Target, a DUF4388 domain-containing protein from Oceanithermus (possibly a single domain of it): MELSGNLKELDFAQLVALIANMEGVLELWNLPRRRSAQLFIKRKKLRCVRMNGAFLDPLQAKALMAELAAGTQAAFEFTAKPFRTPCDPPLNWPLDKLLLTVFTQYDERLRYLDRLPDPDRRFRLTALANPDGSLFLRAAGPLLLRDEGATAREIAHDLRLPLDQVRYYLHKLLQRDKVEPAK

Starting design, a minibinder of 72 residues: MEDLSKNYSLKELVKIRIELLEAARKDPEEIASLIDKNSGGKINVKKIDPEDALEQIDKDDLVKVYIAFKKR

The two are predicted to dock like this:
Amino acid sequence: MELSGNLKELDFAQLVALIANMEGVLELWNLPRRRSAQLFIKRKKLRCVRMNGAFLDPLQAKALMAELAAGTQAAFEFTAKPFRTPCDPPLNWPLDKLLLTVFTQYDERLRYLDRLPDPDRRFRLTALANPDGSLFLRAAGPLLLRDEGATAREIAHDLRLPLDQVRYYLHKLLQRDKVEPAK
Amino acid sequence: MEDLSKNYSLKELVKIRIELLEAARKDPEEIASLIDKNSGGKINVKKIDPEDALEQIDKDDLVKVYIAFKKR
């Protein structure tokens, strides 16, 4: 079975609802900056994400899902066919939990738009932070543990993440006193 | 026994999670207690603060926490 279209006409949440119970590959193209992606779906789980030929790490994969939840335009084609999981380790994320997470983040980002930290303000971890406490902290922790800390721009560049997504994560950590201004 | 979350749309579940996240910022100990009582032992509230727990919780347990929250 093949299903094709455009996310303008069938939004990402609706598309996932149609294909979640199947096994196959959702191809996306004409993403901003001429990116293409493949989402490998099996038994209601996201197994792998590949973008421009490279498999994404978990944080990058979640960032792409958040971009799609935010309404990014793309053409798509879903092909229902068996596959051997091509990435190692697999993500193995339940799609319904993933959608809830990324749509929650989208709505929260809209609520915080005027409160997100300046991209060039420096932050460092406080003693309250557990560096293993989240995907973001595990990835960004080495930068945030430096004496000089890190900015959202530096973290986004180093981890290859959208700047506003990093600003959102830092805002959440500030609210919980897990990061503090460095200077 | 029944999947409670199937009675809720994605939009409703997003609204529920945002409400609980806001409540956790105001009273993290209350929300941690609700999570502990209603997540079937799947989330260790001693190791994970309540906002992180709410982001890791599955849909069925999220709904259970929400129902308990509204009855408090």

The site was largely helical. The binder's first helix lay along a stretch of the target running from nonpolar Leu99, Leu100 and Phe103 to charged Asp107 and Arg111. Its third helix and the preceding loop faced the target's Lys172, Arg176 and Lys178, while its third and fourth helices reached the target's Lys97 and Asp96. All structures and binding effects described here were predicted by computation, and none was measured.

The first trial, p.Arg25Glu, scored below the starting design. Arg25, in the binder's first helix, had formed a hydrogen bond with the target's Tyr112, whereas glutamate only grazed Tyr112 and Gln175. The binder's Asp52 also lost its salt bridge to the target's Lys178, so the cost may not have been purely local.

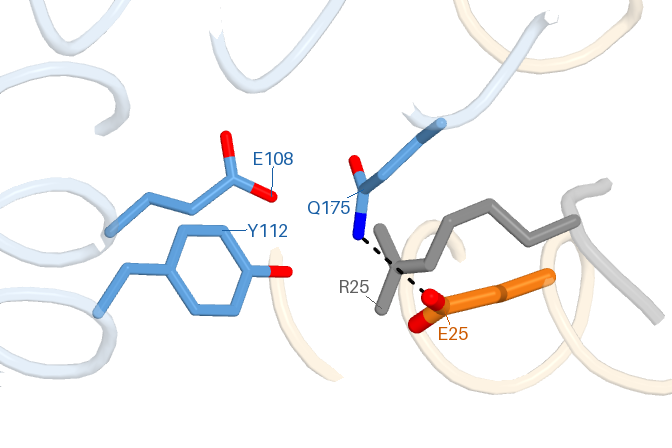
The p.Arg25Glu swap near the target's Glu108, Tyr112 and Gln175, with the old side chain gray, the new one orange and target residues blue. Each close-up shows one of several predicted models, with close polar atoms joined by dashes; the text follows the consensus of the predictions, so the two can differ.

With p.Ile18Glu, the design was expected to be a much weaker binder. Ile18, also in the first helix, had rested against the target's Asp107 and Arg111. The variant could not be placed reliably, but a carboxylate so near Asp107 would plausibly have been repelled.

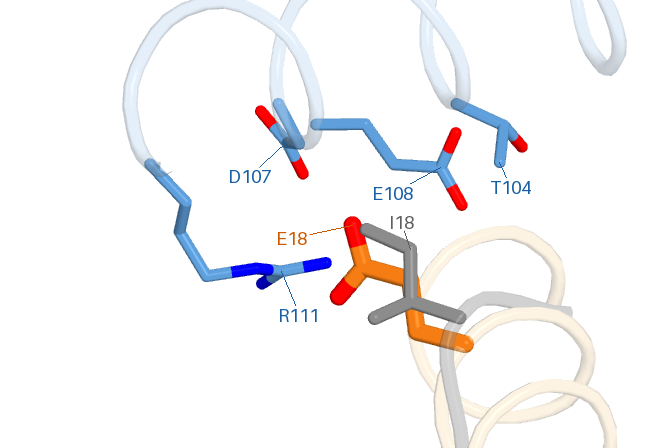
The p.Ile18Glu swap beside the target's Thr104, Asp107, Glu108 and Arg111.

The paired swaps p.Leu10His/p.Arg17Leu scored far below the starting design. In the first helix, Leu10 had nestled against the target's Leu99, Leu100 and Phe103, and Arg17 had lain across Leu100 and Thr104. No dependable complex emerged. A polar ring could have suited the nonpolar patch poorly, and leucine lacked arginine's reach, but the effects could not be separated.

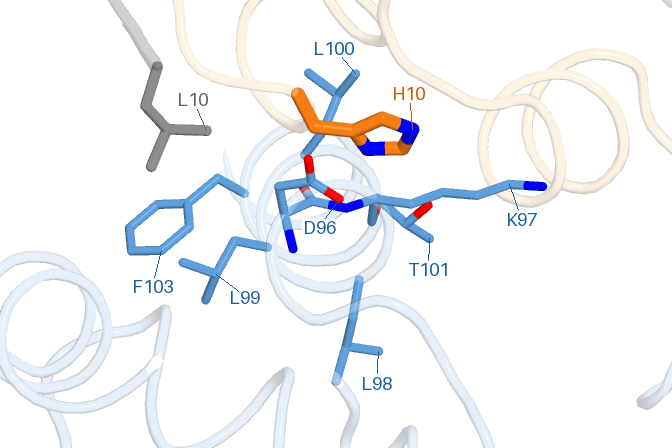
The p.Leu10His swap, with the variant laid onto the earlier design's pose, near the target's Leu99, Leu100 and Phe103.

Next came p.Val14His, which was expected to be a far weaker binder. Val14 had sat one helical turn beyond Leu10, against the target's Phe103 and Asp107. The variant's placement was uncertain, though histidine was probably too bulky or polar for a space filled by valine.

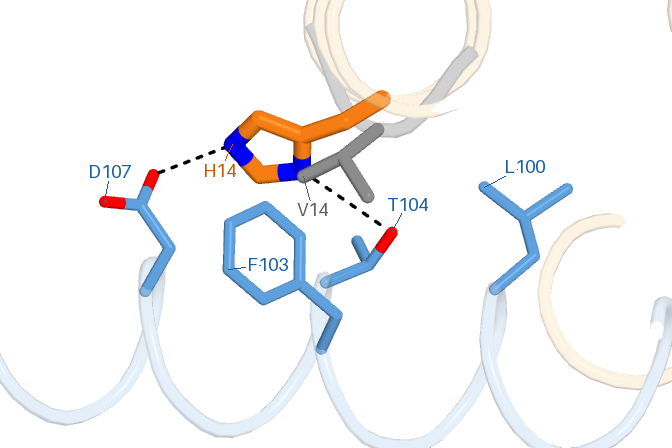
The p.Val14His swap among the target's Leu100, Phe103, Thr104 and Asp107.

The p.Leu10Phe variant scored below the starting design. It too lacked a trustworthy position on the target. Since phenylalanine preserved the nonpolar character, the result suggested that shape also mattered against the target's Leu99, Leu100 and Phe103, with leucine fitting better than a flat ring.

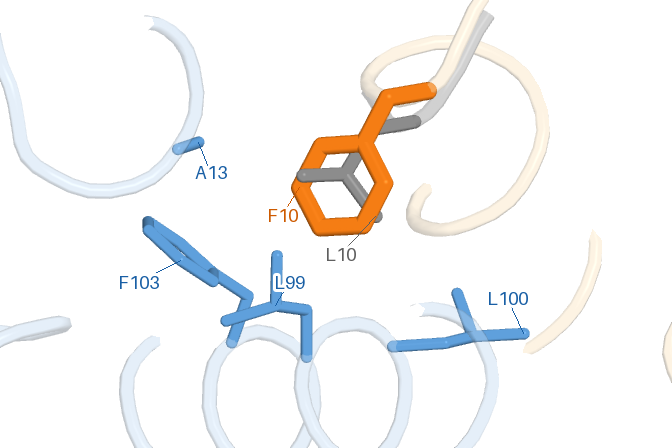
The p.Leu10Phe swap facing the target's Ala13, Leu99, Leu100 and Phe103.

The p.Lys59Ile swap was expected to make a stronger binder and gave the best design so far. Lys59, in the fourth helix, had leaned on the target's Asp96 and formed a salt bridge with it. Isoleucine gave up the bridge but packed against Asp96, Lys97 and Leu100, and the binder's Asp58 gained a bridge to Lys97. Covering more nonpolar surface may have been worth more than the original ion pair.

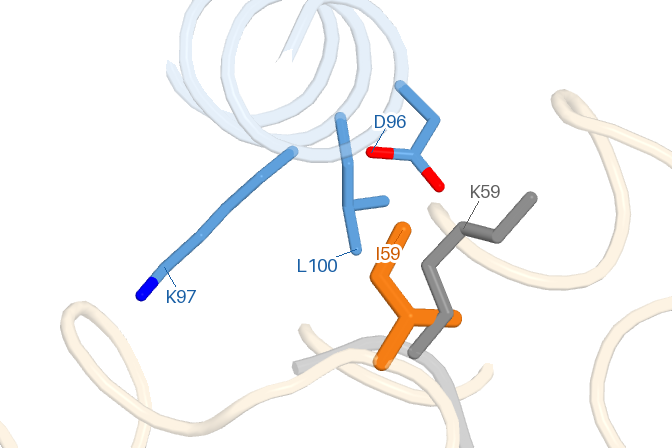
The p.Lys59Ile swap beside the target's Asp96, Lys97 and Leu100.

Made on that design, p.Glu51Lys/p.Gln56Val scored below it. Both positions lay in the third helix. Lys51 touched the target's Arg176 as glutamate had, and Val56 retained the backbone hydrogen bond to the target's Lys97. However, the binder's Asp49 lost its salt bridges to the target's Arg176 and Lys178, although its Glu55 gained one to Arg176. The added positive charge may have unsettled this basic region, but neither swap was tested alone.

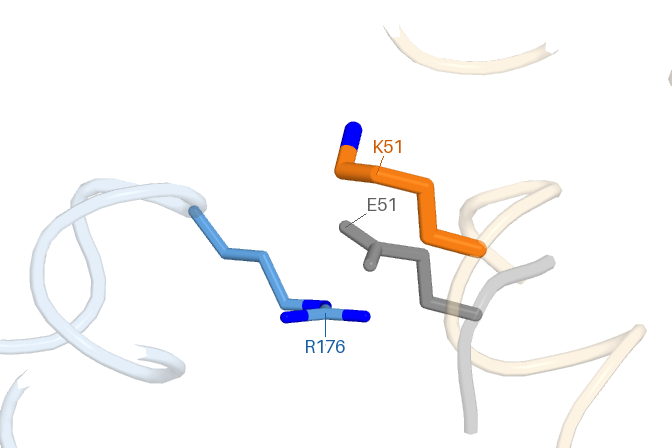
The p.Glu51Lys swap next to the target's Arg176.

The p.Glu55Leu variant fell far below the best design so far. Glu55, in the third helix, had formed a salt bridge with the target's Lys172, which leucine could not do. The variant had no reliable binding position, so the importance of that charge remained an inference.

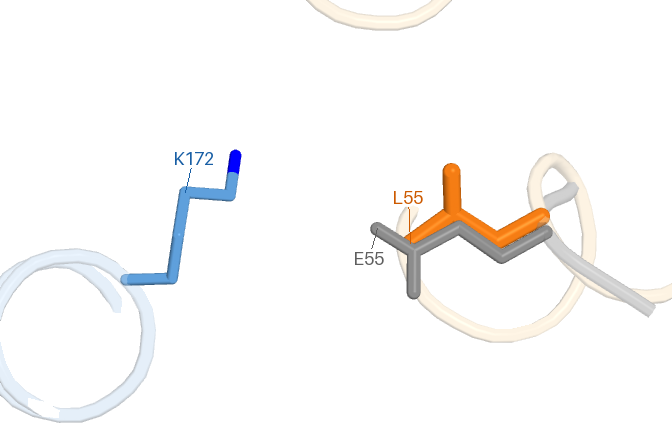
The p.Glu55Leu swap near the target's Lys172.

With p.Val14Arg, a weaker binder was expected. Valine had packed against the target's Phe103, Thr104 and Asp107. Arginine stayed on Phe103 and formed a salt bridge with Asp107, but left Thr104, and the binder's Ile59 slipped off the target's Lys97. Together with the histidine result, this suggested a preference for a compact nonpolar side chain, even over one offering a complementary charge.

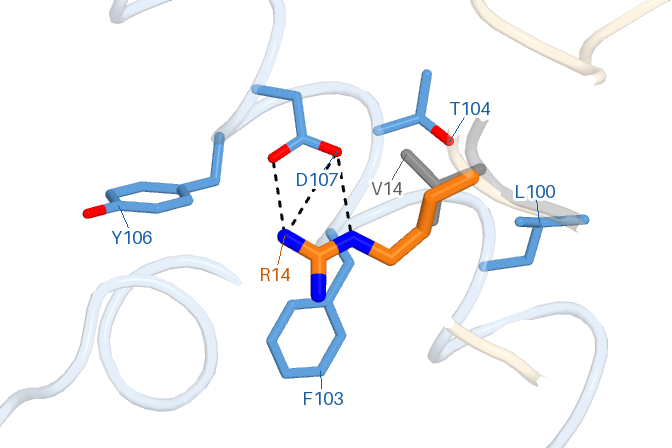
The p.Val14Arg swap near the target's Phe103, Thr104 and Asp107.

The combination p.Glu51Tyr/p.Ile57Leu scored above the best design so far and replaced it. Glu51 had packed against the target's Arg176, while tyrosine lay against both Arg176 and Lys172 and hydrogen-bonded to the latter. Loop residue 57 only brushed the target's Lys97 before and after, and the binder's Asp58 lost its bridge to that lysine. An aromatic ring can pack well along long basic side chains, which offered a plausible explanation, although the gain belonged to the pair.

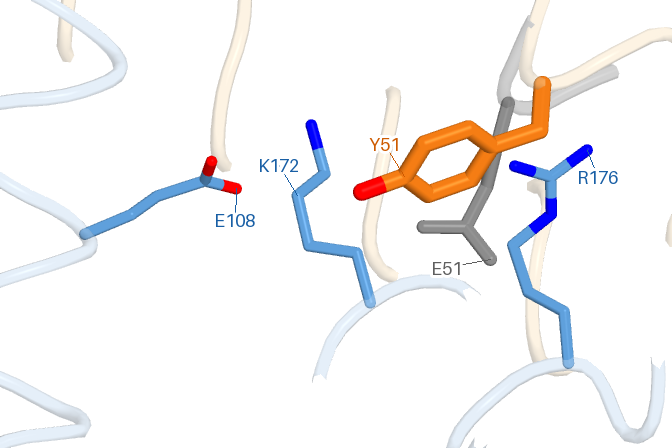
The p.Glu51Tyr swap among the target's Glu108, Lys172 and Arg176.

The p.Asp58Gln variant scored about level with this new best design and was not kept. Both aspartate and glutamine at this loop position made only glancing contact with the target's Lys97. The binder's Arg25 came away from the target's Gln175 without evident cost.

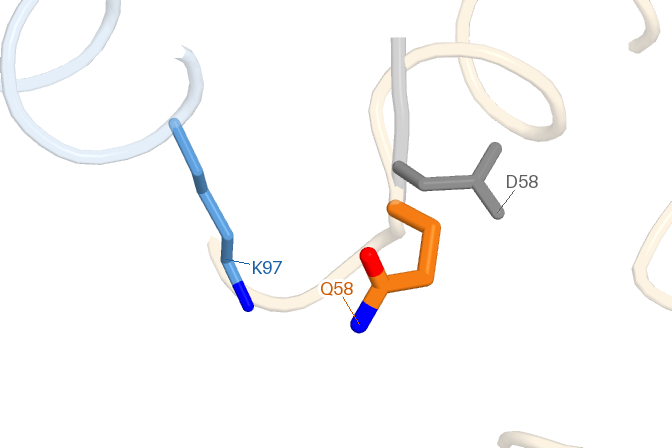
The p.Asp58Gln swap near the target's Lys97.

The p.Asp52Tyr swap was expected to give a weaker binder. Asp52, in the third helix, had formed a salt bridge with the target's Arg176, and tyrosine instead rested on Ser134 in a target loop. That contact and a new hydrogen bond from the binder's Glu22 to the target's Tyr112 apparently did not make up for the lost bridge.

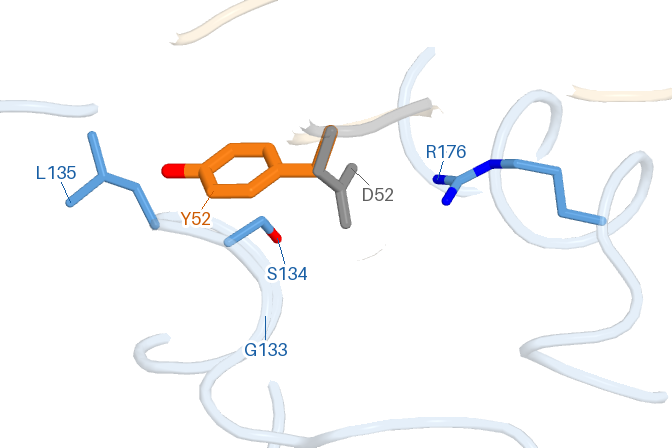
The p.Asp52Tyr swap near the target's Gly133, Ser134, Leu135 and Arg176.

For p.Glu22Gly/p.Leu57Met, expected binding was essentially unchanged, and the swaps were set aside. Position 22, in the first helix, had no persistent contact with the target as either residue. Methionine at 57 skimmed the target's Lys97 just as leucine had, consistent with a peripheral role.

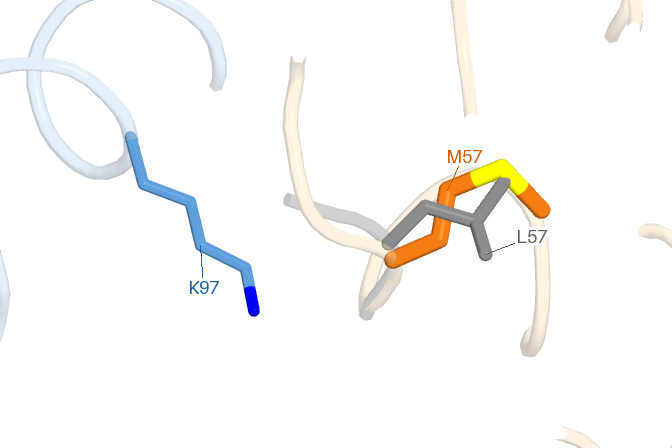
The p.Leu57Met swap near the target's Lys97.

The p.Asp49Pro/p.Tyr51Leu variant scored below the best design so far. Proline removed the loop's salt bridges to the target's Arg176 and Lys178, while leucine stayed on Arg176 but lost tyrosine's packing and hydrogen bond with Lys172. Elsewhere, the binder's Arg25 gained polar links to the target's Glu108 and Gln175, and its Asp52 bridged to Lys178, but its Arg17 lost a hydrogen bond to Thr101. Either swap could have caused the decline.

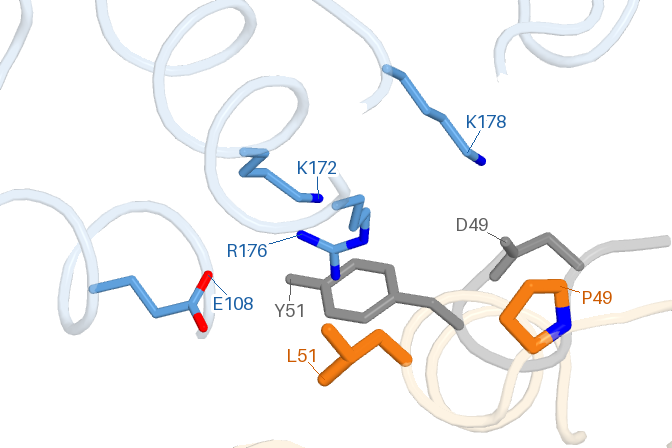
The p.Asp49Pro/p.Tyr51Leu swaps near the target's Glu108, Lys172, Arg176 and Lys178.

A weaker binder was expected from p.Ile18Lys/p.Asp52Glu. Ile18 had been packed against the target's Thr104, Asp107, Glu108 and Arg111. Lysine kept Asp107 and formed a salt bridge with it, but brought its positive charge close to Arg111. Glu52 preserved the bridge to the target's Arg176 and also touched Ser134. Although the second swap clouded the comparison, the mixed charges around position 18 seemed to suit isoleucine better than either glutamate or lysine.

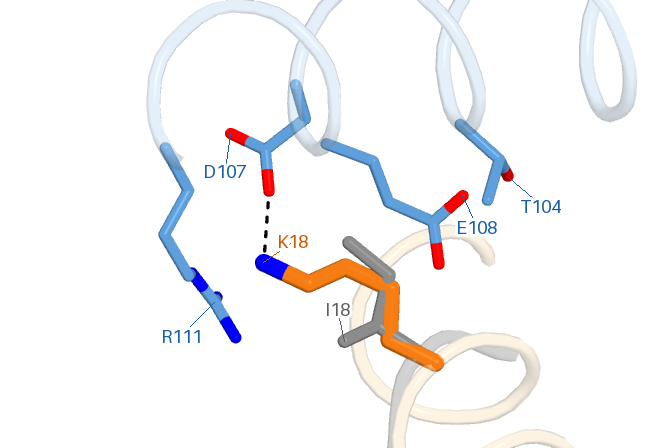
The p.Ile18Lys swap beside the target's Thr104, Asp107, Glu108 and Arg111.

The p.Leu13Phe variant scored below the best design so far. Leu13, in the first helix, had only just reached the target's Leu100, and phenylalanine packed against it more fully. The binder's Arg25 lost contact with the target's Gln175, but that had also happened without penalty in the p.Asp58Gln trial. The contacts did not explain this result.

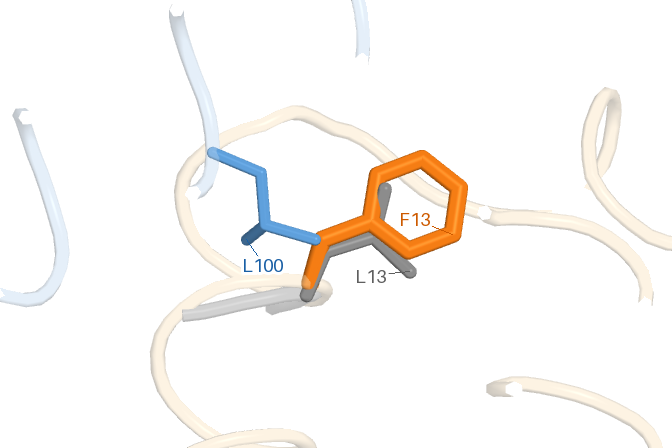
The p.Leu13Phe swap next to the target's Leu100.

With p.Leu21Asn, the design was expected to be a stronger binder, and it became the best design so far. Leu21, in the first helix, had made little contact with the target's Thr104 and Glu108, whereas asparagine hydrogen-bonded to Glu108. The binder's Glu55 gained a salt bridge to the target's Lys62 and packing against Thr101, while its Arg17 lost contacts with Leu100 and Thr101. An amide donor probably suited the nearby carboxylate better than a loosely placed hydrocarbon.

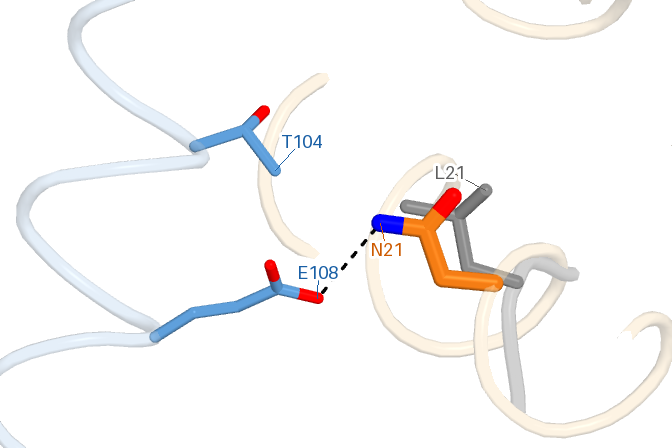
The p.Leu21Asn swap near the target's Thr104 and Glu108.

On that background, p.Arg25Glu/p.Ala32Lys scored about the same and was not adopted. Glu25 rested on the target's Gln175 as arginine had, and position 32, in the second helix, made no lasting target contact before or after. The binder's Glu22, Asp49 and Tyr51 picked up contacts with the target's Arg111, Arg176 and Tyr168, respectively. Unlike in the first trial, Arg25 had no hydrogen bond to the target's Tyr112 to lose, which may explain the difference, though Lys32 could also have contributed.

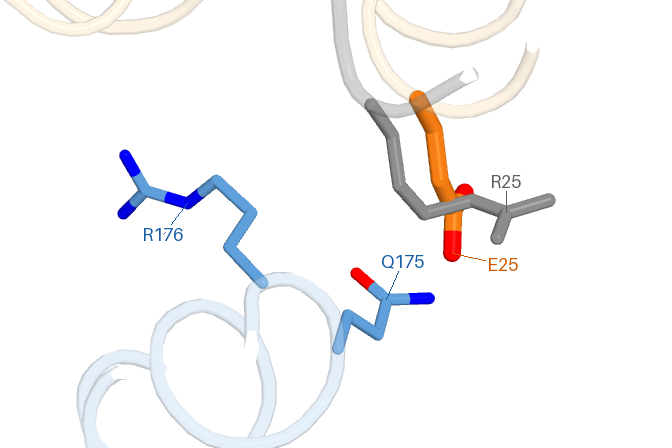
The p.Arg25Glu swap near the target's Gln175 and Arg176.

The best design overall carried p.Leu21Asn/p.Glu51Tyr/p.Ile57Leu/p.Lys59Ile. It scored far above the starting design, and its interface was predicted with confidence.

Final design: MEDLSKNYSLKELVKIRIELNEAARKDPEEIASLIDKNSGGKINVKKIDPYDALEQLDIDDLVKVYIAFKKR

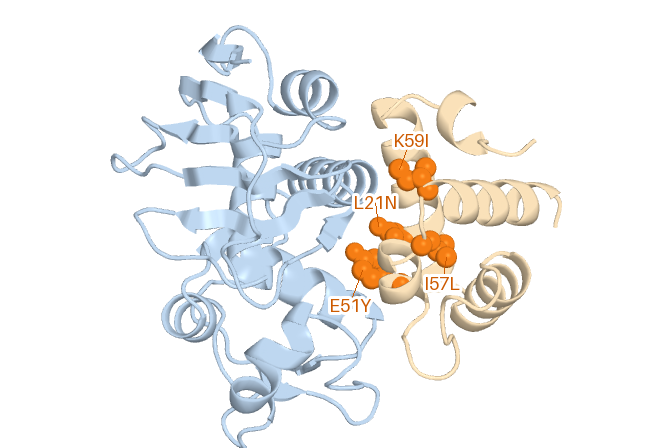
The whole final complex, with the target pale blue, the binder pale orange and the side chains that differ from the start shown as orange spheres.

The predictions favored a binder whose first helix fitted closely along the target, with leucine at 10 against Leu99, Leu100 and Phe103, valine at 14 against Phe103 and Asp107, and isoleucine at 18 against Asp107, Glu108 and Arg111. Further along that helix, they favored a neutral hydrogen-bond donor at 21 for the target's Glu108. In the fourth helix, a branched nonpolar side chain at 59 suited the surface formed by the target's Asp96, Lys97 and Leu100.

Facing the target's basic residues, the predictions favored acids at binder positions 52 and 55, which finally paired with Arg176 and Lys62. On evidence from paired swaps only, they also favored aspartate at 49, bridging to Arg176 and Lys178, and tyrosine at 51, which ended up packed on Lys172 and Arg176 and hydrogen-bonded to Glu108. Binder positions 22, 32, 57 and 58 appeared tolerant of the swaps tried. The changes to avoid, by these predictions, were rings at 10, 13 and 14, charges at 14 and 18, and loss of the acids at 52 and 55, since a new salt bridge or a larger side chain did not reliably repay the fit it displaced.